Biochemist: The target is HsaB, the reductase subunit of a flavin-dependent monooxygenase.

Target sequence: MTTVATDALPRDLALRRAFSVYPTGVVALAAHVDDRAVGMAVNSFTSISLEPALVAVSAARSSKTWPILRAVPELGMSVLAAHHEPLSRSLSSREGDRFGTHGWQRTDAGAVLIADAALWLTCRLHSTFDGGDHEIALFEIADITVFDDVEPLVFQQSRYRSIATAETS

Starting minibinder: MSRRSRRVVEAFRELFENSETIDDIDRDDARRIAAEGGLSEEELDDLYGGYNTVVLQAGDEDAAREYFLEQLEYLLRRR

Folding the sequences together gives this model.
């Protein structure tokens, strides 16, 4: 914390600016609920444990979408590719089909997985924790599919970015 | 909050109501409105950054819009 920075910006915005230095991926959380696909994009995904196999996400308590997704029997998590930036933006839309023309598939248990993603996980809620204005959720992984040679979508300095692929051969 | 500041907040509220996402807002319009309130380009960028981050925390444009307007009001009160 610096005295000059806190005087120039609101505290919350200053904290977000500071946190934004740390690059993240973007993950679509999605499931088929009441005959439609429901989803949201988050940048809070992290791997937690290998045994049991756990990942974590957090979501704001103000979210209207997260309460729906956290309650599903099985949740799809898709690590988004650089070309999914438009989908990541539309996954917050007020109205209409958040998925638009982007492809997805549904598992038998109702998880929704985004086509052409870098990684698919199907997950089951394990436990939750109080994160202040967020809820932190641990999920146990049920199934994994990894896709080679997919450039990830990156979020850093509060902007979408991509990683340039160097030629490996 | 001054009469000018209230007009700036309401102008952004109107821009949001006519848009699906913040990317639909003409950035030149946003700049003009922000400048009327005395905000720098950097402060406007910070407001956009906060909006984009809340979208990835809450998954709702309404939550992101509310956050933007709250931070805008804070910045305007310091004028």
């Amino acid at each position: 914390m610096t005295t000059v920075a806190t005087d120039a910006l609101p505290r919350d915005l200053a904290l977000r600016r500071a946190f934004s230095v740390y690059p993240t991926g973007v993950v679509a959380l999605a499931a088929h609920v009441d005959d439609r696909a429901v989803g949201m994009a988050v940048n809070s995904f992290t791997s937690i444990s290998l045994e049991p196999a756990l990942v974590a996400v957090s979501a704001a308590r103000s979210s209207k979408t997260w309460p729906i997704l956290r309650a599903v029997p099985e949740l799809g998590m898709s690590v988004l590719a650089a070309h999914h930036e438009p989908l990541s933006r539309s996954l917050s839309s007020r109205e209409g089909d958040r998925f638009g023309t982007h492809g997805w598939q549904r598992t038998d248990a109702g998880a929704v997985l985004i086509a052409d993603a870098a990684l698919w996980l199907t997950c089951r809620l394990h436990s939750t924790f109080d994160g202040g204005d967020h809820e932190i959720a641990l999920f146990e992984i049920a199934d994994i599919t990894v896709f080679d040679d997919v450039e990830p979508l990156v979020f850093q300095q509060s902007r979408y970015r991509s990683i340039a692929t160097a030629e490996t051969s | 909050m001054s009469r000018r500041s209230r007009r700036v907040v309401e102008a952004f509220r109107e821009l949001f109501e006519n848009s699906e996402t913040i990317d639909d807002i003409d950035r030149d319009d946003a700049r003009r409105i922000a400048a009327e309130g005395g905000l720098s380009e950097e402060e406007l960028d910070d407001l956009y950054g906060g909006y984009n981050t809340v979208v990835l925390q809450a998954g709702d444009e309404d939550a992101a819009r509310e956050y933007f307007l709250e931070q805008l009001e804070y910045l305007l009160r310091r004028r």

Structural biologist: Every structure and binding outcome here is predicted rather than measured.

Biochemist: What comes of changing the binder's T to I at position 53 and L to I at position 56?

Structural biologist: Predicted affinity is lower, so the starting design remains our reference, the best so far. In helix 3, I56 keeps leucine's contacts with target A41, V42, N43 and F155, adding V26. I53 reaches target F155 but cannot make threonine's hydrogen bond to S158, which may be the cost.

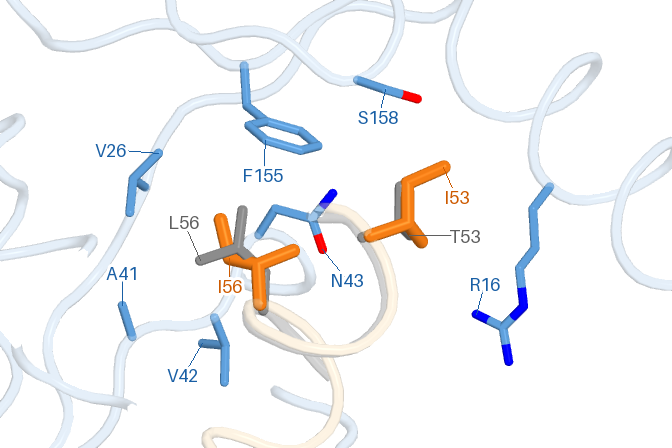
T to I at position 53 and L to I at position 56 near target F155 and S158, with old side chains gray, new ones orange and target residues blue. These views use one predicted model apiece and draw its polar contacts as dashes; some don't hold up in repeat predictions, and the text doesn't count them.

Biochemist: How about V to A at position 55 and E to R at position 61?

Structural biologist: The pair is computed to be strongly unfavorable, with no reliable binding arrangement. V55 originally rests against target S92, while E61, in helix 4, hydrogen-bonds to it beside R94. An arginine there might repel target R94.

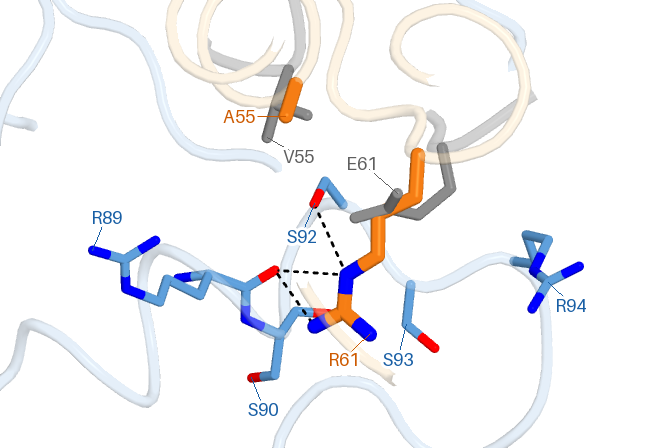
V to A at position 55 and E to R at position 61 near target S92 and R94.

Biochemist: Take E to M at position 17, L to E at 56, Q to V at 57 and A to L at 58.

Structural biologist: Predicted affinity is far lower, and the binder cannot be confidently placed. The mutations remove side chains that bond to target R94 and R16, and put a charge where L56 meets a largely nonpolar patch. Any could contribute.

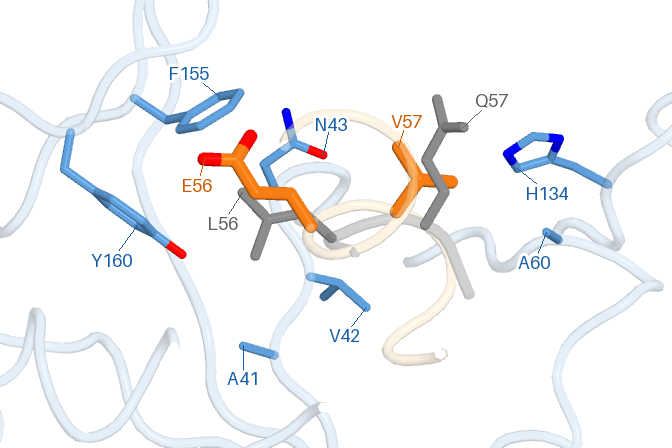
L to E at position 56 and Q to V at position 57, overlaid on the reference pose near target F155 and H134.

Biochemist: And E to Y at position 17 with T to D at position 53?

Structural biologist: Predicted affinity is higher, making this candidate the reference. D53 keeps the hydrogen bond to target S158 and adds a salt bridge to R16. That plausibly outweighs the bridge to target R94 that position 17, in helix 1, gives up, though neither mutation is tested alone.

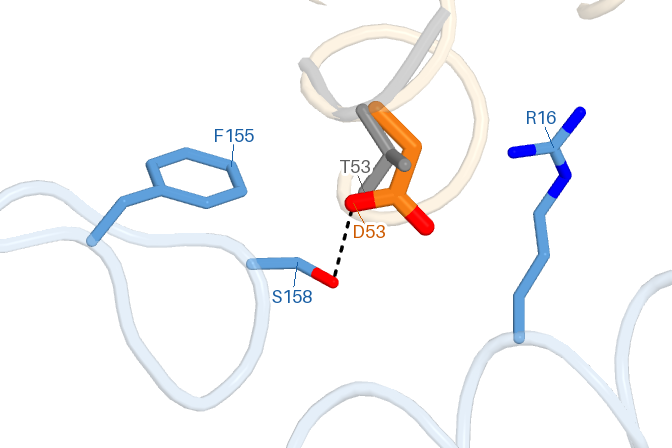
T to D at position 53 near target R16, F155 and S158.

Biochemist: What about D to L at position 46 and A to S at position 58?

Structural biologist: Predicted affinity is essentially unchanged, so neither is kept. In helix 3, L46 trades a salt bridge with target R17 for packing against it. Binder S58 preserves alanine's backbone hydrogen bond to target S63.

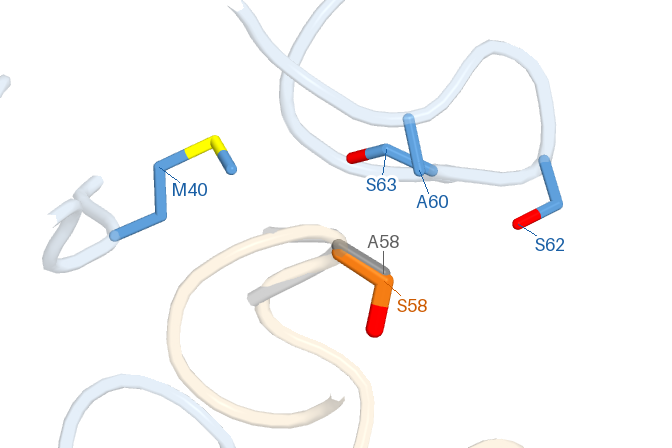
A to S at position 58 near target S62 and S63.

Biochemist: Suppose we have G to I at position 59 and Y to M at position 74.

Structural biologist: That is computed to be very unfavorable, leaving no dependable pose. In the reference, Y74 lies against target P10, and the backbone of loop residue G59 bonds to target R98. This loop may need glycine's small size and flexibility.

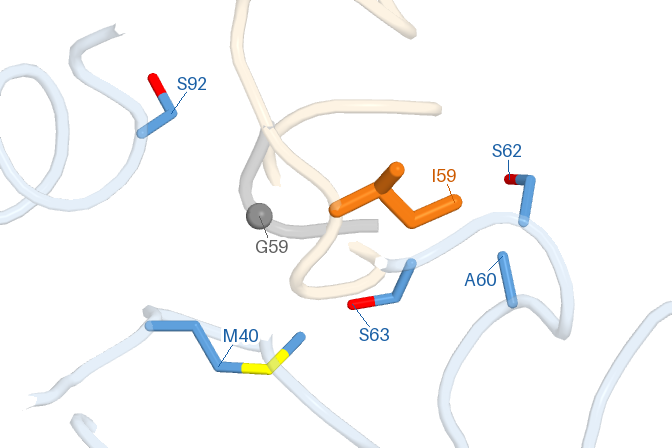
G to I at position 59, overlaid on the reference pose near target M40, S63 and S92.

Biochemist: Consider D to E at position 53, L to V at 56, A to N at 58 and G to W at 59.

Structural biologist: Predicted affinity is much lower. The binder shifts: E53 loses the bridge to target R16, V56 leaves target A41 and V42, and N58 moves from target S63 toward M40. W59 meets target H134 instead of R98. The new contacts apparently cannot replace the old.

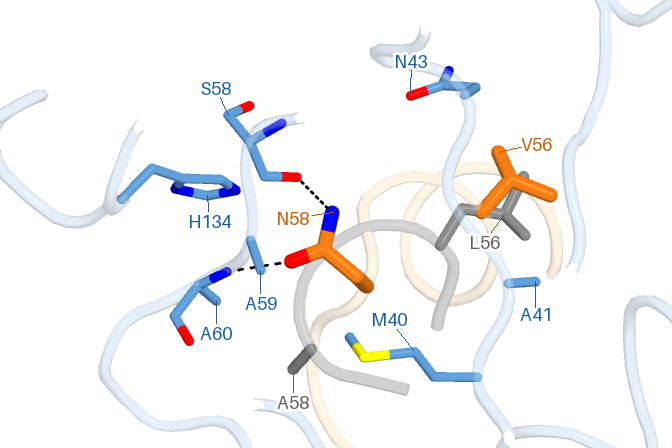
L to V at position 56 and A to N at position 58 near target M40, N43 and A60.

Biochemist: How do A to W at position 58 and Q to I at position 71 fare?

Structural biologist: They are computed to be unfavorable. I71 still touches target L13, but W58 leaves target S63 for A60, S62 and H134. The binder shifts, perhaps to accommodate the ring, and G59 loses its bond to target R98.

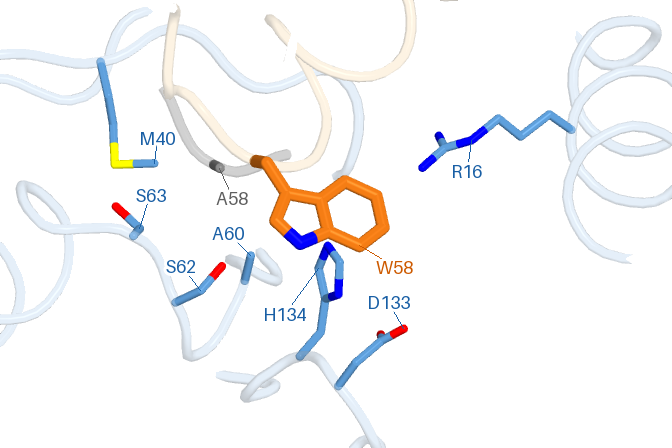
A to W at position 58 near target A60, S62, S63 and H134.

Biochemist: And Q to Y at position 57 with Y to V at position 74?

Structural biologist: Predicted affinity is about level, and the reference stands. Y57 loses the hydrogen bond to target R16 but holds A60 and H134, while V74 still touches target P10. New bonds from binder D60 to target K64, T65 and R98 may compensate.

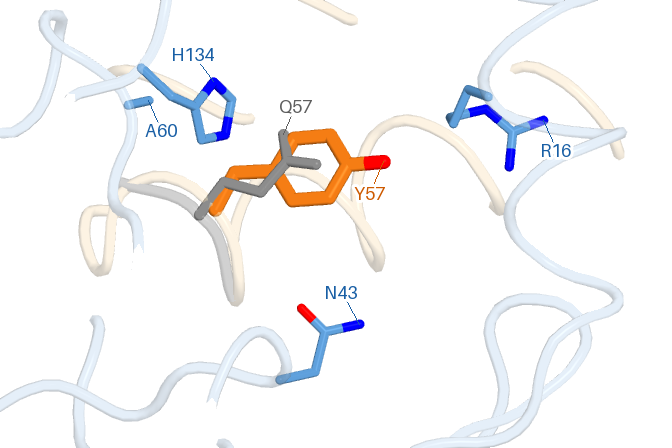
Q to Y at position 57 near target R16, A60 and H134.

Biochemist: What happens with T to W at position 21 and G to W at position 59?

Structural biologist: Predicted affinity is far lower. Loop position 21 gains contact with target S90 and S93, but W59 abandons target R98 for the strand around A41. The displaced binder loses its salt bridge to target R16, again suggesting that position 59 has little room.

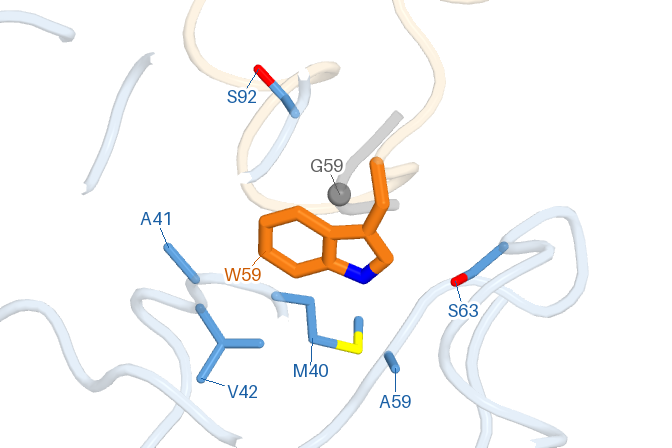
G to W at position 59 near target M40, A41, V42 and S63.

Biochemist: What about S to A at position 19 and N to R at position 52?

Structural biologist: This candidate is computed to be favorable and becomes the reference. Local contacts don't explain why: position 19 has no steady partner, and R52 gives up target F155 and S158 to sit near positively charged R159. New hydrogen bonds elsewhere may help, from L56 to target N43 and from D60 to target K64 and T65.

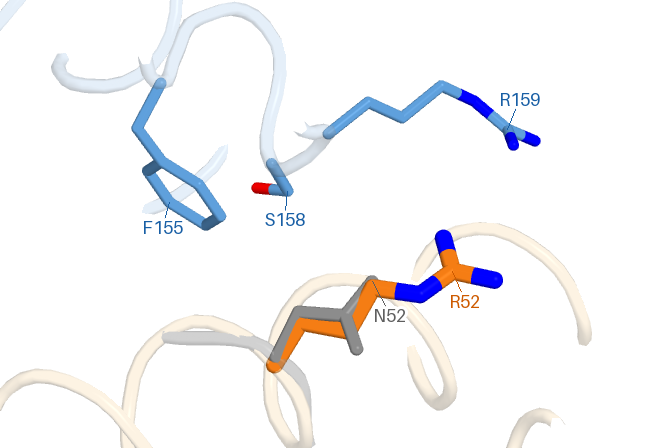
N to R at position 52 near target F155, S158 and R159.

Biochemist: Take L to W at position 56 and A to H at position 58.

Structural biologist: Predicted affinity hardly moves, so neither carries forward. W56 covers much of leucine's patch and reaches target Y160, but loses the backbone bond to N43. H58 keeps target S63 and adds a hydrogen bond to S62. Gains and losses may cancel.

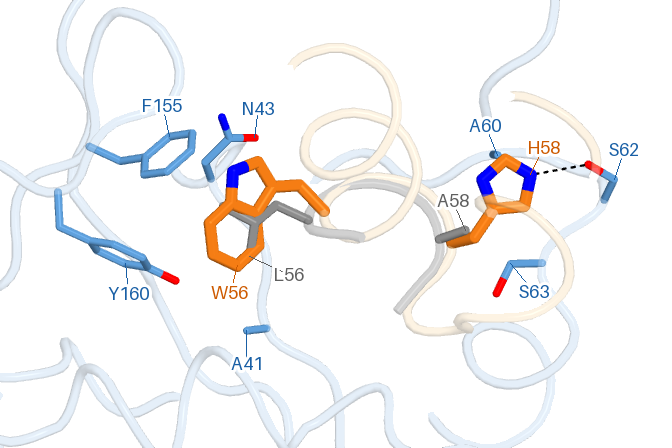
L to W at position 56 and A to H at position 58 near target N43, S62 and Y160.

Biochemist: How about D to A at position 46, R to A at 52, and D to R at both 60 and 62?

Structural biologist: The set is computed to be strongly unfavorable. Salt bridges to target R17, R98 and R94 disappear, and binder R60 now faces target R98, although A52 gains packing with target F155. Reversing charges against this arginine-rich surface probably hurts.

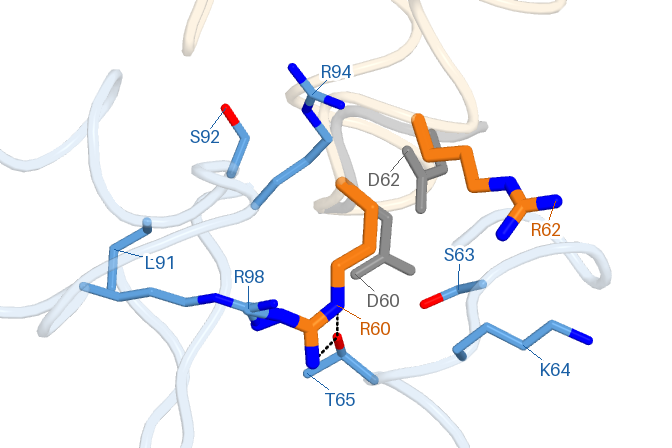
D to R at positions 60 and 62 near target T65, R94 and R98.

Biochemist: And E to P at position 61 with R to Q at position 65?

Structural biologist: Predicted affinity is much lower, even though Q65 replaces a like-charge encounter with target R94 by a hydrogen bond. P61 loses both backbone and side-chain bonds to target S92. Proline has neither a backbone NH nor a polar side chain, a likely explanation.

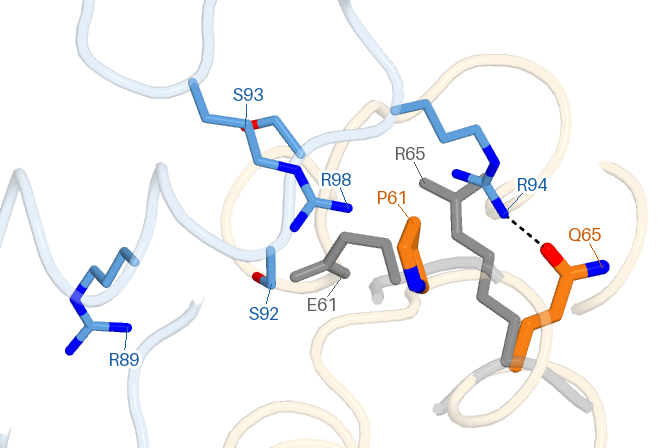
E to P at position 61 and R to Q at position 65 near target S92 and R94.

Biochemist: Consider L to R at position 47, L to G at 56, E to D at 61 and L to M at 75.

Structural biologist: These are computed to be very unfavorable, and no trustworthy complex emerges. In the reference, L47 grazes target L13 and L75 touches target P10. Glycine would erase L56's packing, and the shorter D61 might miss target S92, but the effects can't be separated.

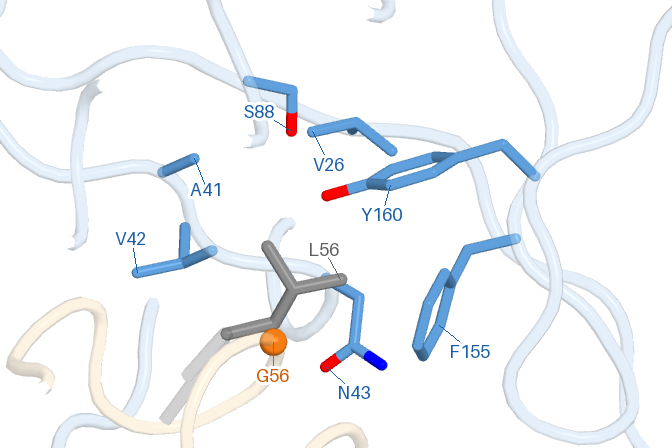
L to G at position 56 near target V26, A41, V42 and F155.

Biochemist: What comes of E to D at position 20, Q to D at 57 and Y to F at 67?

Structural biologist: Predicted affinity is higher, and all three join the reference. Loop position 20, previously without a steady partner, now hydrogen-bonds to target S93 and the backbone of R94 and E95. D57 takes over D53's salt bridge to target R16 and bonds to H134. F67 loses tyrosine's bond to target R16 but keeps its packing. The short acids seem well matched to these polar sites.

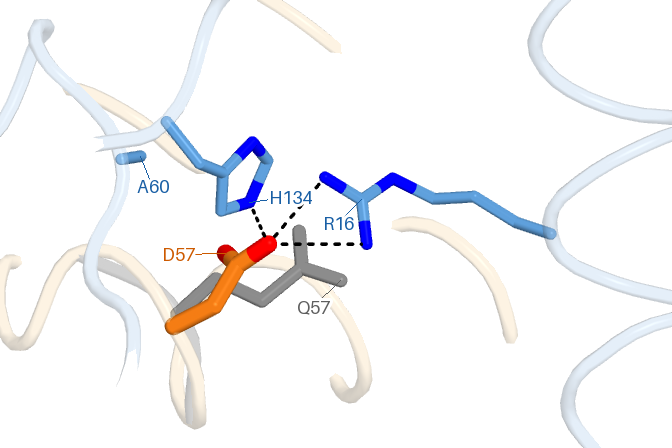
Q to D at position 57 near target R16, A60 and H134.

Biochemist: And T to I at position 21, D to L at 46, V to A at 54 and Y to W at 74?

Structural biologist: The combination is computed to be favorable and is kept. I21 settles against target S90, while A54 largely withdraws from target R16. L46 gives up the salt bridge but packs against target V4, L9 and R17, and W74 extends from target P10 to A8 and L9. Broader nonpolar contact may help, though L46 also appears in an earlier neutral pair.

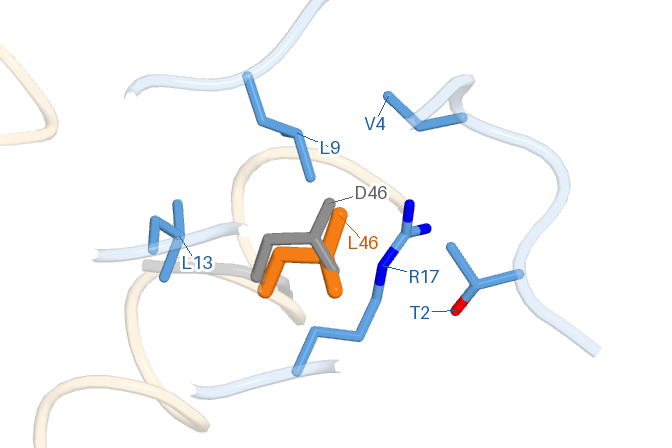
D to L at position 46 near target V4, L9 and R17.

Biochemist: Which candidate is best overall?

Structural biologist: That last one, with a confidently modelled interface and far higher predicted affinity than the start.

Its sequence: MSRRSRRVVEAFRELFYNADIIDDIDRDDARRIAAEGGLSEEELDLLYGGYRDAVLDAGDEDAAREFFLEQLEWLLRRR

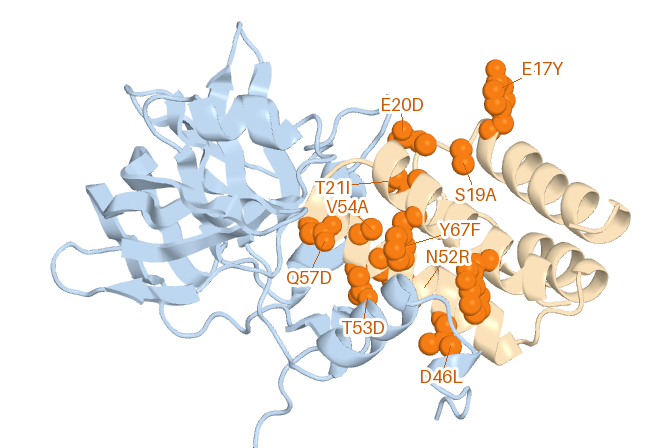
The whole final complex, with the target pale blue, the binder pale orange and side chains that differ from the start as orange spheres.

Biochemist: So what does this target want from a binder?

Structural biologist: Mutations come in groups here, so individual preferences are inferences. The predictions favor acids facing the target's arginines: binder D53 and D57 at R16, D60 at R98, D62 at R94 and D23 at R89. They also favor binder D20 and E61 hydrogen-bonding along the target loop from S92 to G96.

For packing, they favor leucine at binder position 56 against target A41 and F155, with tryptophan apparently tolerated, and nonpolar side chains at 46, 67 and 74 along the target's N-terminal stretch. They favor keeping glycine at binder position 59, and disfavor candidates that add bulk there, shrink or charge position 56, replace E61, or make 60 and 62 positive.